# Swapping side chains on a minibinder against a PRORP repeat region

The target is the pentacotripeptide-repeat region of a PRORP domain-containing protein from rosids.

Target sequence: MKMLKKGLLPTPVTYRTVIHRYCQMGKVEDLLKLLEKMLLRQKCKTAYNQVIEKLCSFGNLQEADKLLSRVLKTASINDANTCNMLLESYLRKGMPLSAYKVACRMFNRNLIPNLKLSDKLSKRLMSEGKSAEADNLMLRFVERGHLSPQCE

Starting minibinder sequence: MMKVFKSLLPIMREMVKEEDSLEGLENLLYLMNEIAEVVMEEEAGNKENVEIIKRDREEFERMVEERKREVA

Predicted starting complex, target first:
Amino acid sequence: MKMLKKGLLPTPVTYRTVIHRYCQMGKVEDLLKLLEKMLLRQKCKTAYNQVIEKLCSFGNLQEADKLLSRVLKTASINDANTCNMLLESYLRKGMPLSAYKVACRMFNRNLIPNLKLSDKLSKRLMSEGKSAEADNLMLRFVERGHLSPQCE
Amino acid sequence: MMKVFKSLLPIMREMVKEEDSLEGLENLLYLMNEIAEVVMEEEAGNKENVEIIKRDREEFERMVEERKREVA
Repeated sequence: MKMLKKGLLPTPVTYRTVIHRYCQMGKVEDLLKLLEKMLLRQKCKTAYNQVIEKLCSFGNLQEADKLLSRVLKTASINDANTCNMLLESYLRKGMPLSAYKVACRMFNRNLIPNLKLSDKLSKRLMSEGKSAEADNLMLRFVERGHLSPQCE
Repeated sequence: MMKVFKSLLPIMREMVKEEDSLEGLENLLYLMNEIAEVVMEEEAGNKENVEIIKRDREEFERMVEERKREVA
């Protein structure tokens, strides 16, 4: 009798290690199409989380963003933690507009961005002259009943 | 897709050489088989590429089985 224990899917650790080594070669973009197809076929939330985490840790944020957006759209995976990870990574890299777009996609999928990260994002957006985006972020929270409007 | 497969193959071969657990070796073999299936689907219109992928997957499996005997 053939048993596919862990075996419907490779373990998340194995995915992460392969991606780690491929990223050291510096061309993770080539890998993106393969990853998308594999992760969508496997439907393993944990494996996709590890892939996104590794891509973020290597600074491959655009590749992580594309993969996450695709998986959210087609696989119906609601994973606020992975979205927050990407959002935080963009903030650390000084890319608040990109982080803002991640937050907007989260709201569009009925996911709520982490409140502490959202506060940091709002302050960073305002400091860079992006007050309209900061205001919209706060309005999106109020629409969901999480924060009262505040004068900014 | 063939370019990505050929780039992944040496990486995974090195991982096999470094792996000291039977579980880790089975995970690597499983992952290679999944990669090969996806790549063969994408290359289905190119019989030469499909045969190359099948050959490389078989060689990888033999490498894994040899390594499993070494760590057992």

All structures and binding outcomes here are computed predictions, and none comes from an experiment.

## 1. Glutamate 14 to glutamine, tyrosine 30 to alanine

The binder's Glu14, in helix 1, grazes target Arg21, while its Tyr30, in helix 2, lies against the target loop of Leu8, Leu9 and Pro10. Predicted affinity improves over the start, and both swaps are kept.

Gln14 still grazes Arg21, Ala30 gives up Leu9, and binder Glu34 now reaches Pro10. A smaller residue may let helix 2 settle against the loop, but neither swap can be credited alone.

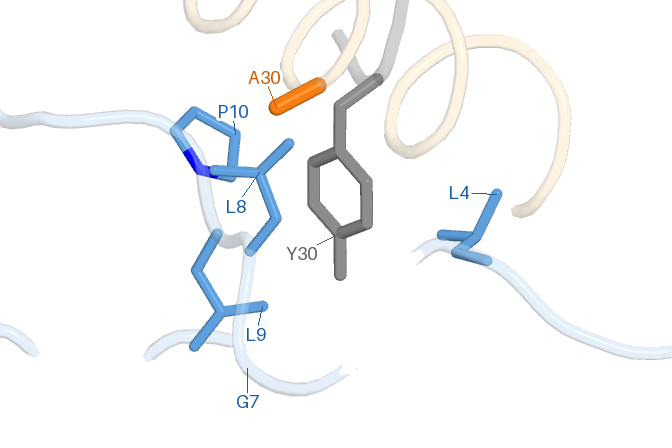
Tyrosine 30 to alanine beside target Leu8, Leu9 and Pro10, with the old side chain gray, the new one orange and target residues blue. These views use one predicted model apiece and draw its polar contacts as dashes; some don't hold up in repeat predictions, and the text doesn't count them.

## 2. Glutamate 34 to phenylalanine

Binder Glu34, in helix 2, touches target Pro10 and forms a salt bridge with Arg41. Carrying phenylalanine here, the binder is predicted to bind better than the best design so far, and the swap is kept.

The ring nestles among target Leu9, Pro10, Met38, Arg41 and Gln42. Covering this largely nonpolar patch probably outweighs losing the salt bridge and some packing by binder Ala30, Leu31 and Val38.

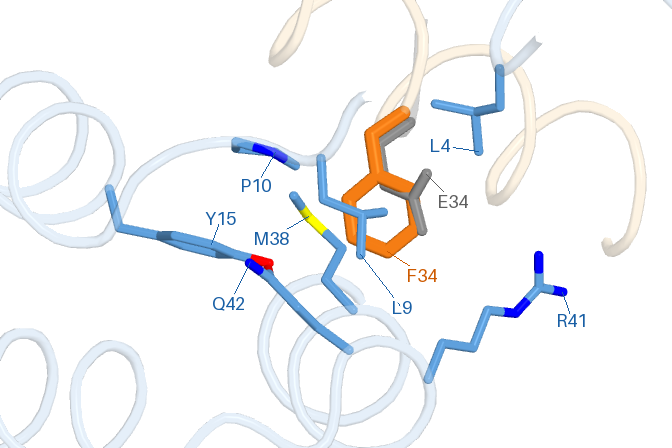
Glutamate 34 to phenylalanine, with target Leu9, Pro10, Met38, Arg41 and Gln42.

## 3. Glutamate 37 to glutamine

Binder Glu37, in helix 2, only brushes target Arg41. The variant's affinity is estimated to be close to that of the best design so far, which stands.

Gln37 rests against target Met3 and Leu4, and binder Val38 regains target Met38. The charge seems dispensable, perhaps because binder Glu41 already pairs with Arg41.

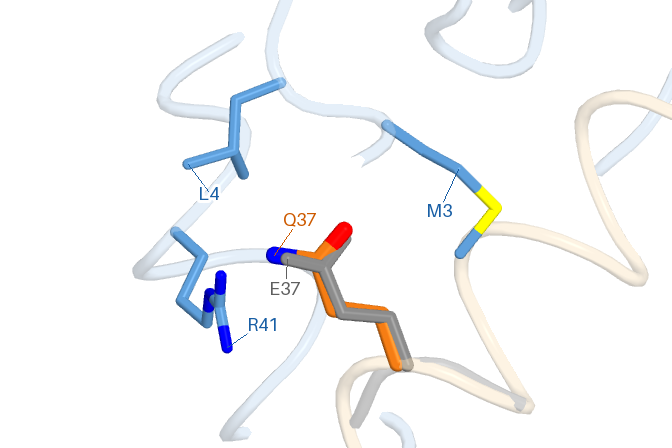
Glutamate 37 to glutamine, with target Met3, Leu4 and Arg41.

## 4. Isoleucine 11 to tryptophan

Binder Ile11, in helix 1, sits against target Arg21, Tyr22 and Met25. When tryptophan goes in, predicted affinity falls, so isoleucine stays.

Trp11 keeps Arg21 but trades Tyr22 and Met25 for Thr17 and Val18. Binder Ser7 exchanges its packing against Tyr22 for a hydrogen bond, while binder Met1 and Leu8 lose target Lys37 and Leu31, respectively. The bulky ring probably disturbs how helix 1 sits.

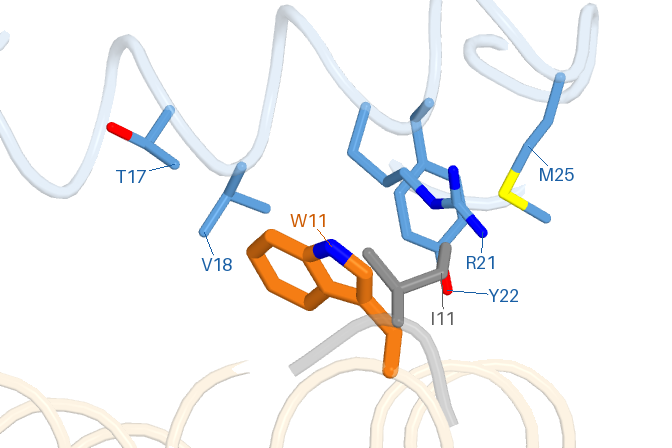
Isoleucine 11 to tryptophan, with target Thr17, Val18, Arg21, Tyr22 and Met25.

## 5. Glutamate 18 to glutamine

Binder Glu18, in helix 1, makes a salt bridge with target Arg21. Computed affinity is essentially unaltered, and the swap is not kept.

Gln18 hydrogen-bonds to the same arginine, suggesting that a neutral polar partner serves about as well as a charged one.

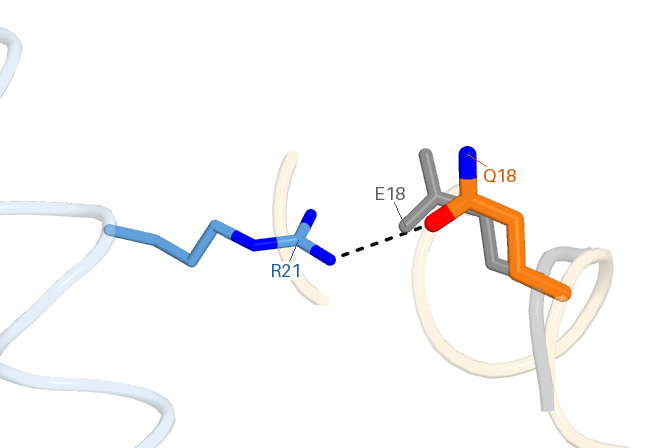
Glutamate 18 to glutamine, with target Arg21.

## 6. Valine 38 to phenylalanine

Binder Val38, in helix 2, meets target Leu34, Lys37 and Arg41. With phenylalanine, the binder is predicted to bind far worse than the best design so far, and valine stays.

Phe38 touches the same residues and adds target Met38, so the contacts alone do not explain the drop. The ring may be too large for the space between the helices.

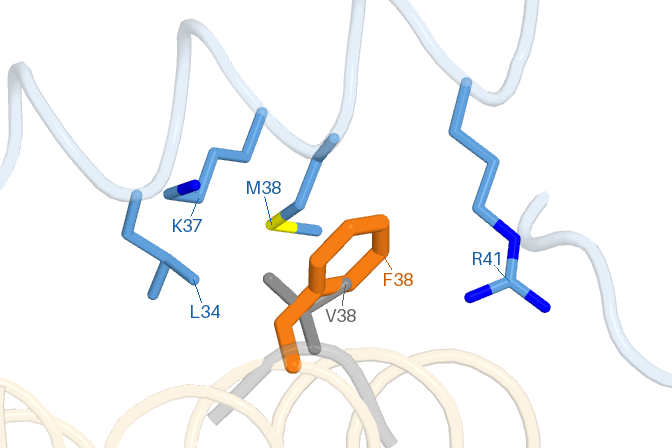
Valine 38 to phenylalanine, with target Leu34, Lys37, Met38 and Arg41.

## 7. Alanine 36 to tyrosine

Binder Ala36, in helix 2, has no lasting contact with the target. The variant's estimated affinity is near that of the best design so far, and alanine stays.

Tyr36 finds no stable partner either, which probably explains the tolerance. Some helix 1 contacts rearrange without a net benefit.

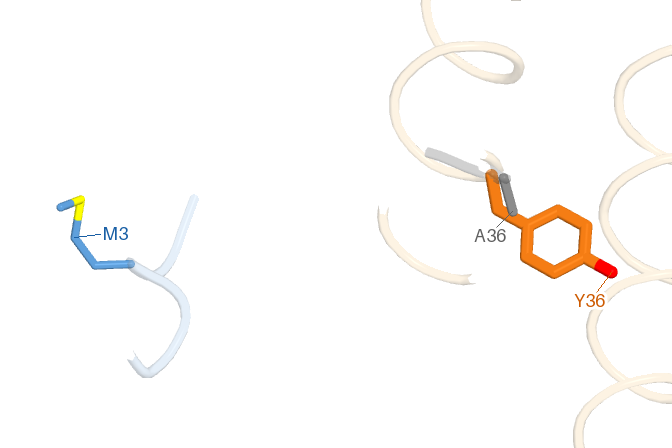
Alanine 36 to tyrosine, with target Met3.

## 8. Glutamate 37 to leucine, arginine 57 to leucine

Binder Glu37 skims target Arg41, and binder Arg57, in helix 3, leans on target Met3. When both become leucine, predicted affinity falls steeply, and the pair is dropped.

The binder docks differently, with its Leu37 against target Leu31 and Leu35 and its Leu57 just reaching Ile19. Replacing charges with greasy surface may favor this other arrangement, though the share of each swap is unknown.

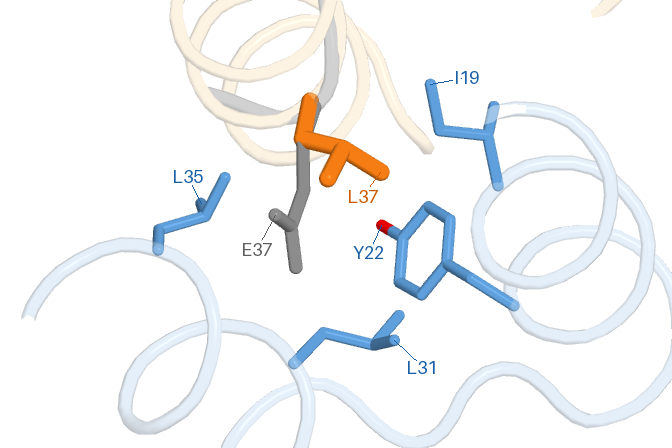
Glutamate 37 to leucine, with the old binder laid onto the new pose beside target Ile19, Tyr22, Leu31 and Leu35.

## 9. Phenylalanine 34 to arginine, isoleucine 35 to leucine

In helix 2, binder Phe34 covers the patch around target Pro10, Met38 and Arg41, and binder Ile35 also touches Met38. Predicted affinity is severely compromised, and neither swap is kept.

The variant has no reliable placement, so new contacts cannot be read. Arginine removes the aromatic ring and could repel Arg41, but the altered branching at position 35 may also matter.

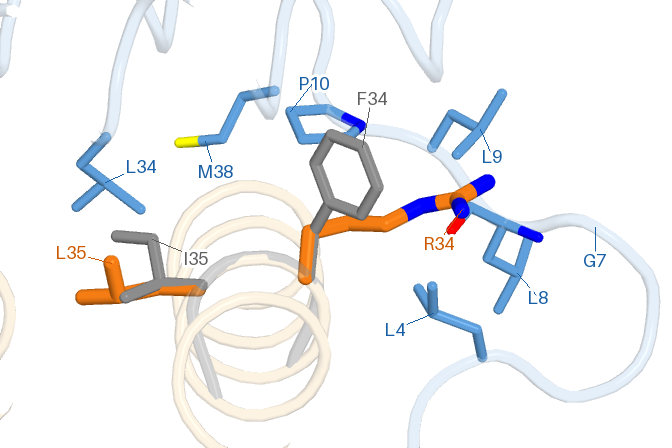
Phenylalanine 34 to arginine and isoleucine 35 to leucine, laid onto the earlier design's pose near target Leu9, Pro10, Leu34 and Met38.

## 10. Valine 4 to alanine

Binder Val4, early in helix 1, contacts target Asp30, Leu31 and Leu34. Carrying alanine, the binder is expected to bind better than the best design so far, and the swap is kept.

Ala4 retains both leucines and leaves Asp30. Binder Ser7 gains a hydrogen bond to target Tyr22 and binder Val39 reaches target Leu34, while binder Val38 loses target Lys37. The smaller side chain plausibly allows a snugger fit.

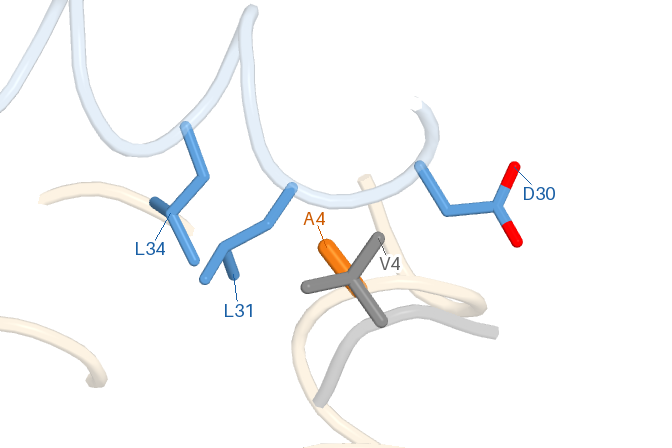
Valine 4 to alanine, with target Asp30, Leu31 and Leu34.

## 11. Serine 7 to methionine, glutamate 42 to aspartate

Binder Ser7, in helix 1, touches and hydrogen-bonds to target Tyr22, and binder Glu42, in helix 2, lies along target Lys37 in a salt bridge. The variant's affinity is estimated to be similar to that of the best design so far, which stands.

Met7 keeps Tyr22 without the hydrogen bond, and Asp42 pairs with target Lys33 and Lys37. Packing is both gained and lost elsewhere, and the changes may cancel.

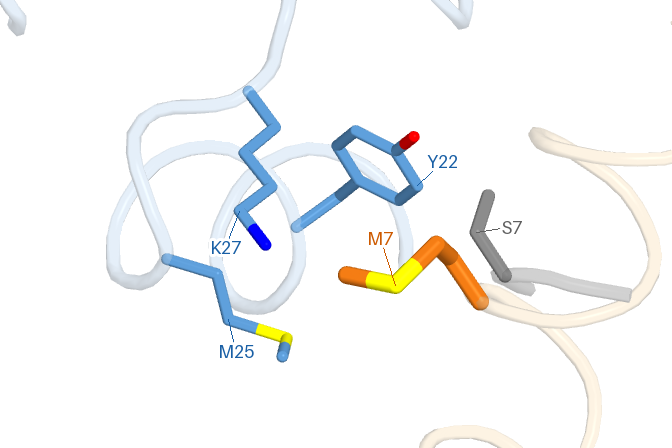
Serine 7 to methionine, with target Tyr22, Met25 and Lys27.

## 12. Proline 10 to lysine

Binder Pro10, in helix 1, makes no consistent target contact. When lysine replaces it, modelled affinity holds, and the swap is left out.

Lys10 does not engage the target either. Lysine usually suits a helix better than proline, but that seems to matter little here.

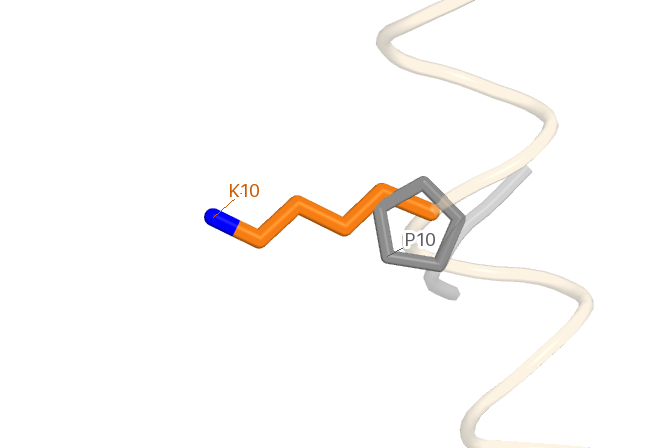
Proline 10 to lysine, with no target residue close enough to be drawn.

## 13. Isoleucine 11 to arginine, leucine 28 to alanine

Binder Ile11 presses against target Tyr22 and Met25, while binder Leu28, in helix 2, lightly touches target Thr14 and Val18. Computed affinity is badly compromised, and both swaps are dropped.

No dependable bound arrangement emerges. As with tryptophan, position 11 may suffer from losing a compact nonpolar residue, here with a positive charge added near target Arg21. Shortening Leu28 could contribute too.

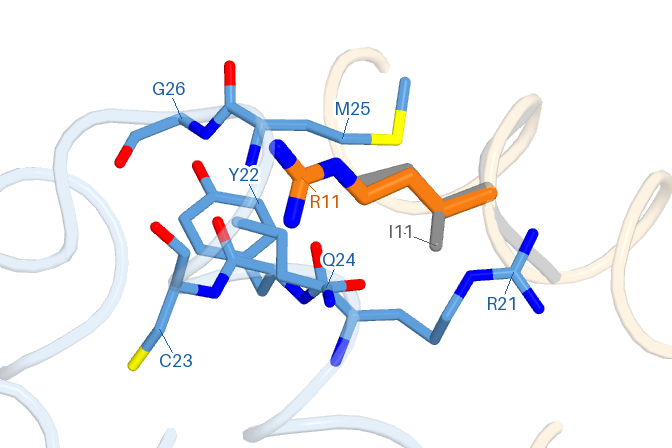
Isoleucine 11 to arginine, laid onto the earlier design's pose near target Arg21, Tyr22 and Met25.

## 14. Glutamate 42 to aspartate

Binder Glu42, the salt-bridge partner of target Lys37, now changes alone. With aspartate, the binder is predicted to bind like the best design so far, and glutamate stays.

Asp42 keeps the bridge but not the packing against Lys37, which binder Val38 picks up. Either acid appears long enough.

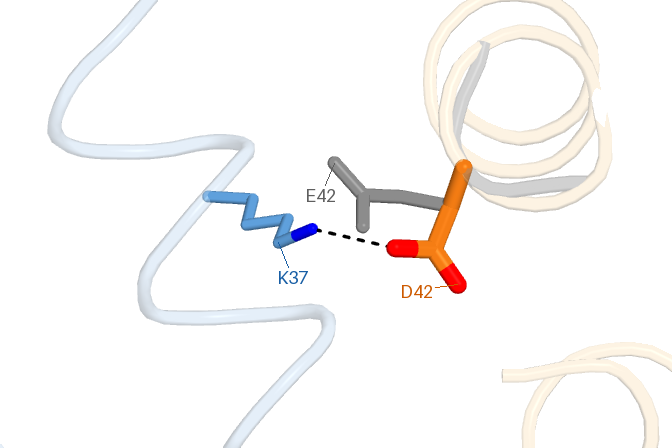
Glutamate 42 to aspartate, with target Lys37.

## 15. Proline 10 to lysine, lysine 54 to glutamate

Neither Pro10 nor Lys54, in the binder's helix 3, holds a contact with the target. The variant's estimated affinity is about that of the best design so far, and neither swap is kept.

Lys10 remains unengaged, and Glu54 merely grazes target Lys2. Binder Met12 and Val38 gain target Val18 and Lys37, as with Lys10 alone. Both swapped positions seem peripheral.

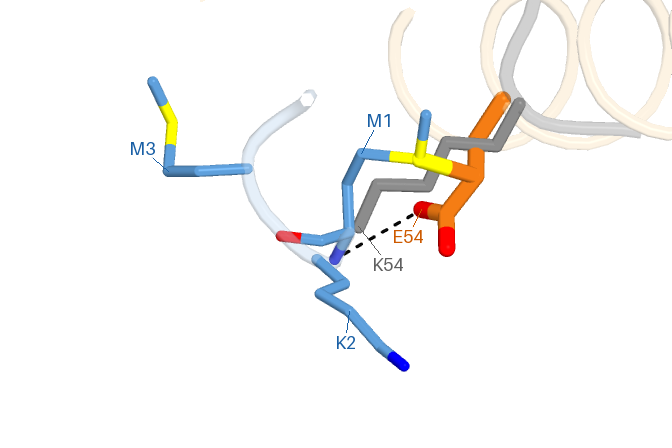
Lysine 54 to glutamate, with target Met1, Lys2 and Met3.

## 16. Leucine 8 to aspartate, glutamate 42 to tyrosine

Binder Leu8, in helix 1, tucks against target Tyr22 and Leu31, and binder Glu42 pairs with target Lys37. When both swaps go in, predicted affinity falls sharply, and they are dropped.

The binder's position becomes uncertain. Burying an acid in a nonpolar site is a likely cost, though it cannot be separated from tyrosine's removal of the salt bridge.

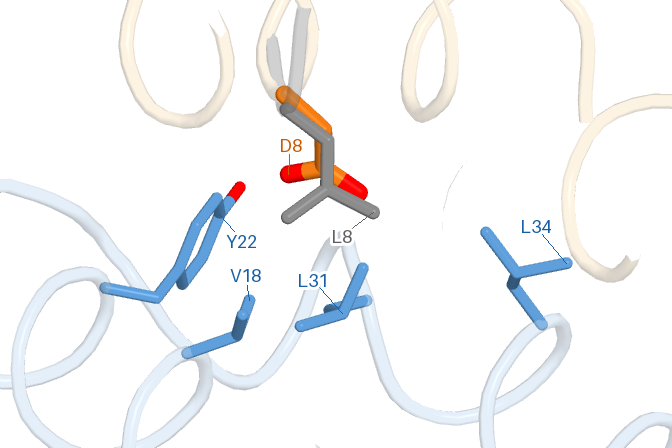
Leucine 8 to aspartate, laid onto the earlier design's pose near target Val18, Tyr22, Leu31 and Leu34.

## 17. Methionine 40 to alanine

Binder Met40, in helix 2, has no regular partner on the target. Predicted affinity is about unchanged, and methionine stays.

Ala40 has no partner either, so this side chain probably contributes little to the interface.

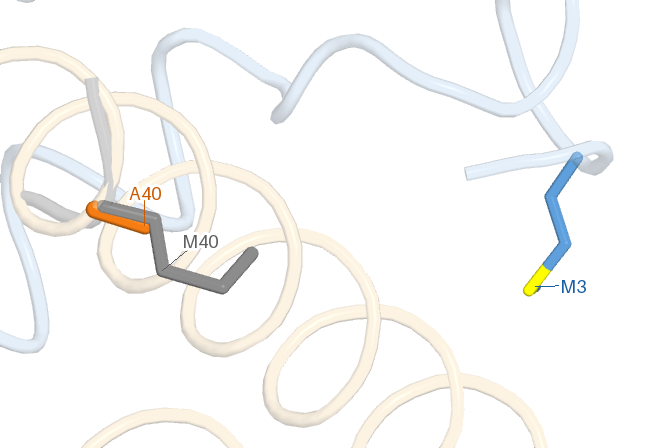
Methionine 40 to alanine, with target Met3.

## The final design and what the target wants

The best design overall is variant 10, which carries valine 4 to alanine, glutamate 14 to glutamine, tyrosine 30 to alanine and glutamate 34 to phenylalanine. It is predicted to bind far better than the start, with a confidently modelled interface.

Final sequence: MMKAFKSLLPIMRQMVKEEDSLEGLENLLALMNFIAEVVMEEEAGNKENVEIIKRDREEFERMVEERKREVA

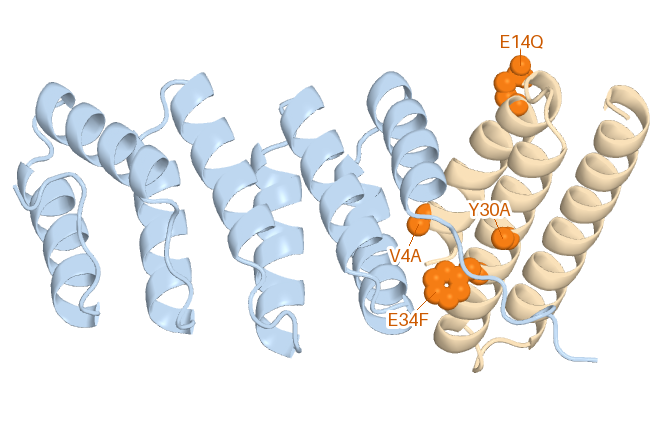
The final complex, with the target pale blue, the binder pale orange and the side chains that differ from the start as orange spheres.

The predictions favor a nonpolar face spread across two binder helices, with each side chain sized to its site. On helix 1, Ala4, Leu8, Ile11 and Met15 cover the target surface around Val18, Tyr22, Met25, Leu31 and Leu34. On helix 2, the aromatic Phe34 spans the target's Leu9–Pro10 loop and Met38, flanked by binder Leu31, Ile35, Val38 and Val39. Smaller residues are favored at binder positions 4, 11 and 38: alanine over valine, isoleucine over tryptophan and valine over phenylalanine.

Around this face, binder Glu18, Glu37, Glu41 and Glu42 meet target Arg21, Arg41 and Lys37. Conservative polar swaps at 18, 37 and 42 are tolerated without predicted gain, as are the swaps at outlying positions 10, 36, 40 and 54.

The predictions argue against large rings at 11 and 38. They also disfavor variants that put a charge at 8, 11 or 34, or leucines at both 37 and 57, although each of those warnings rests on paired swaps.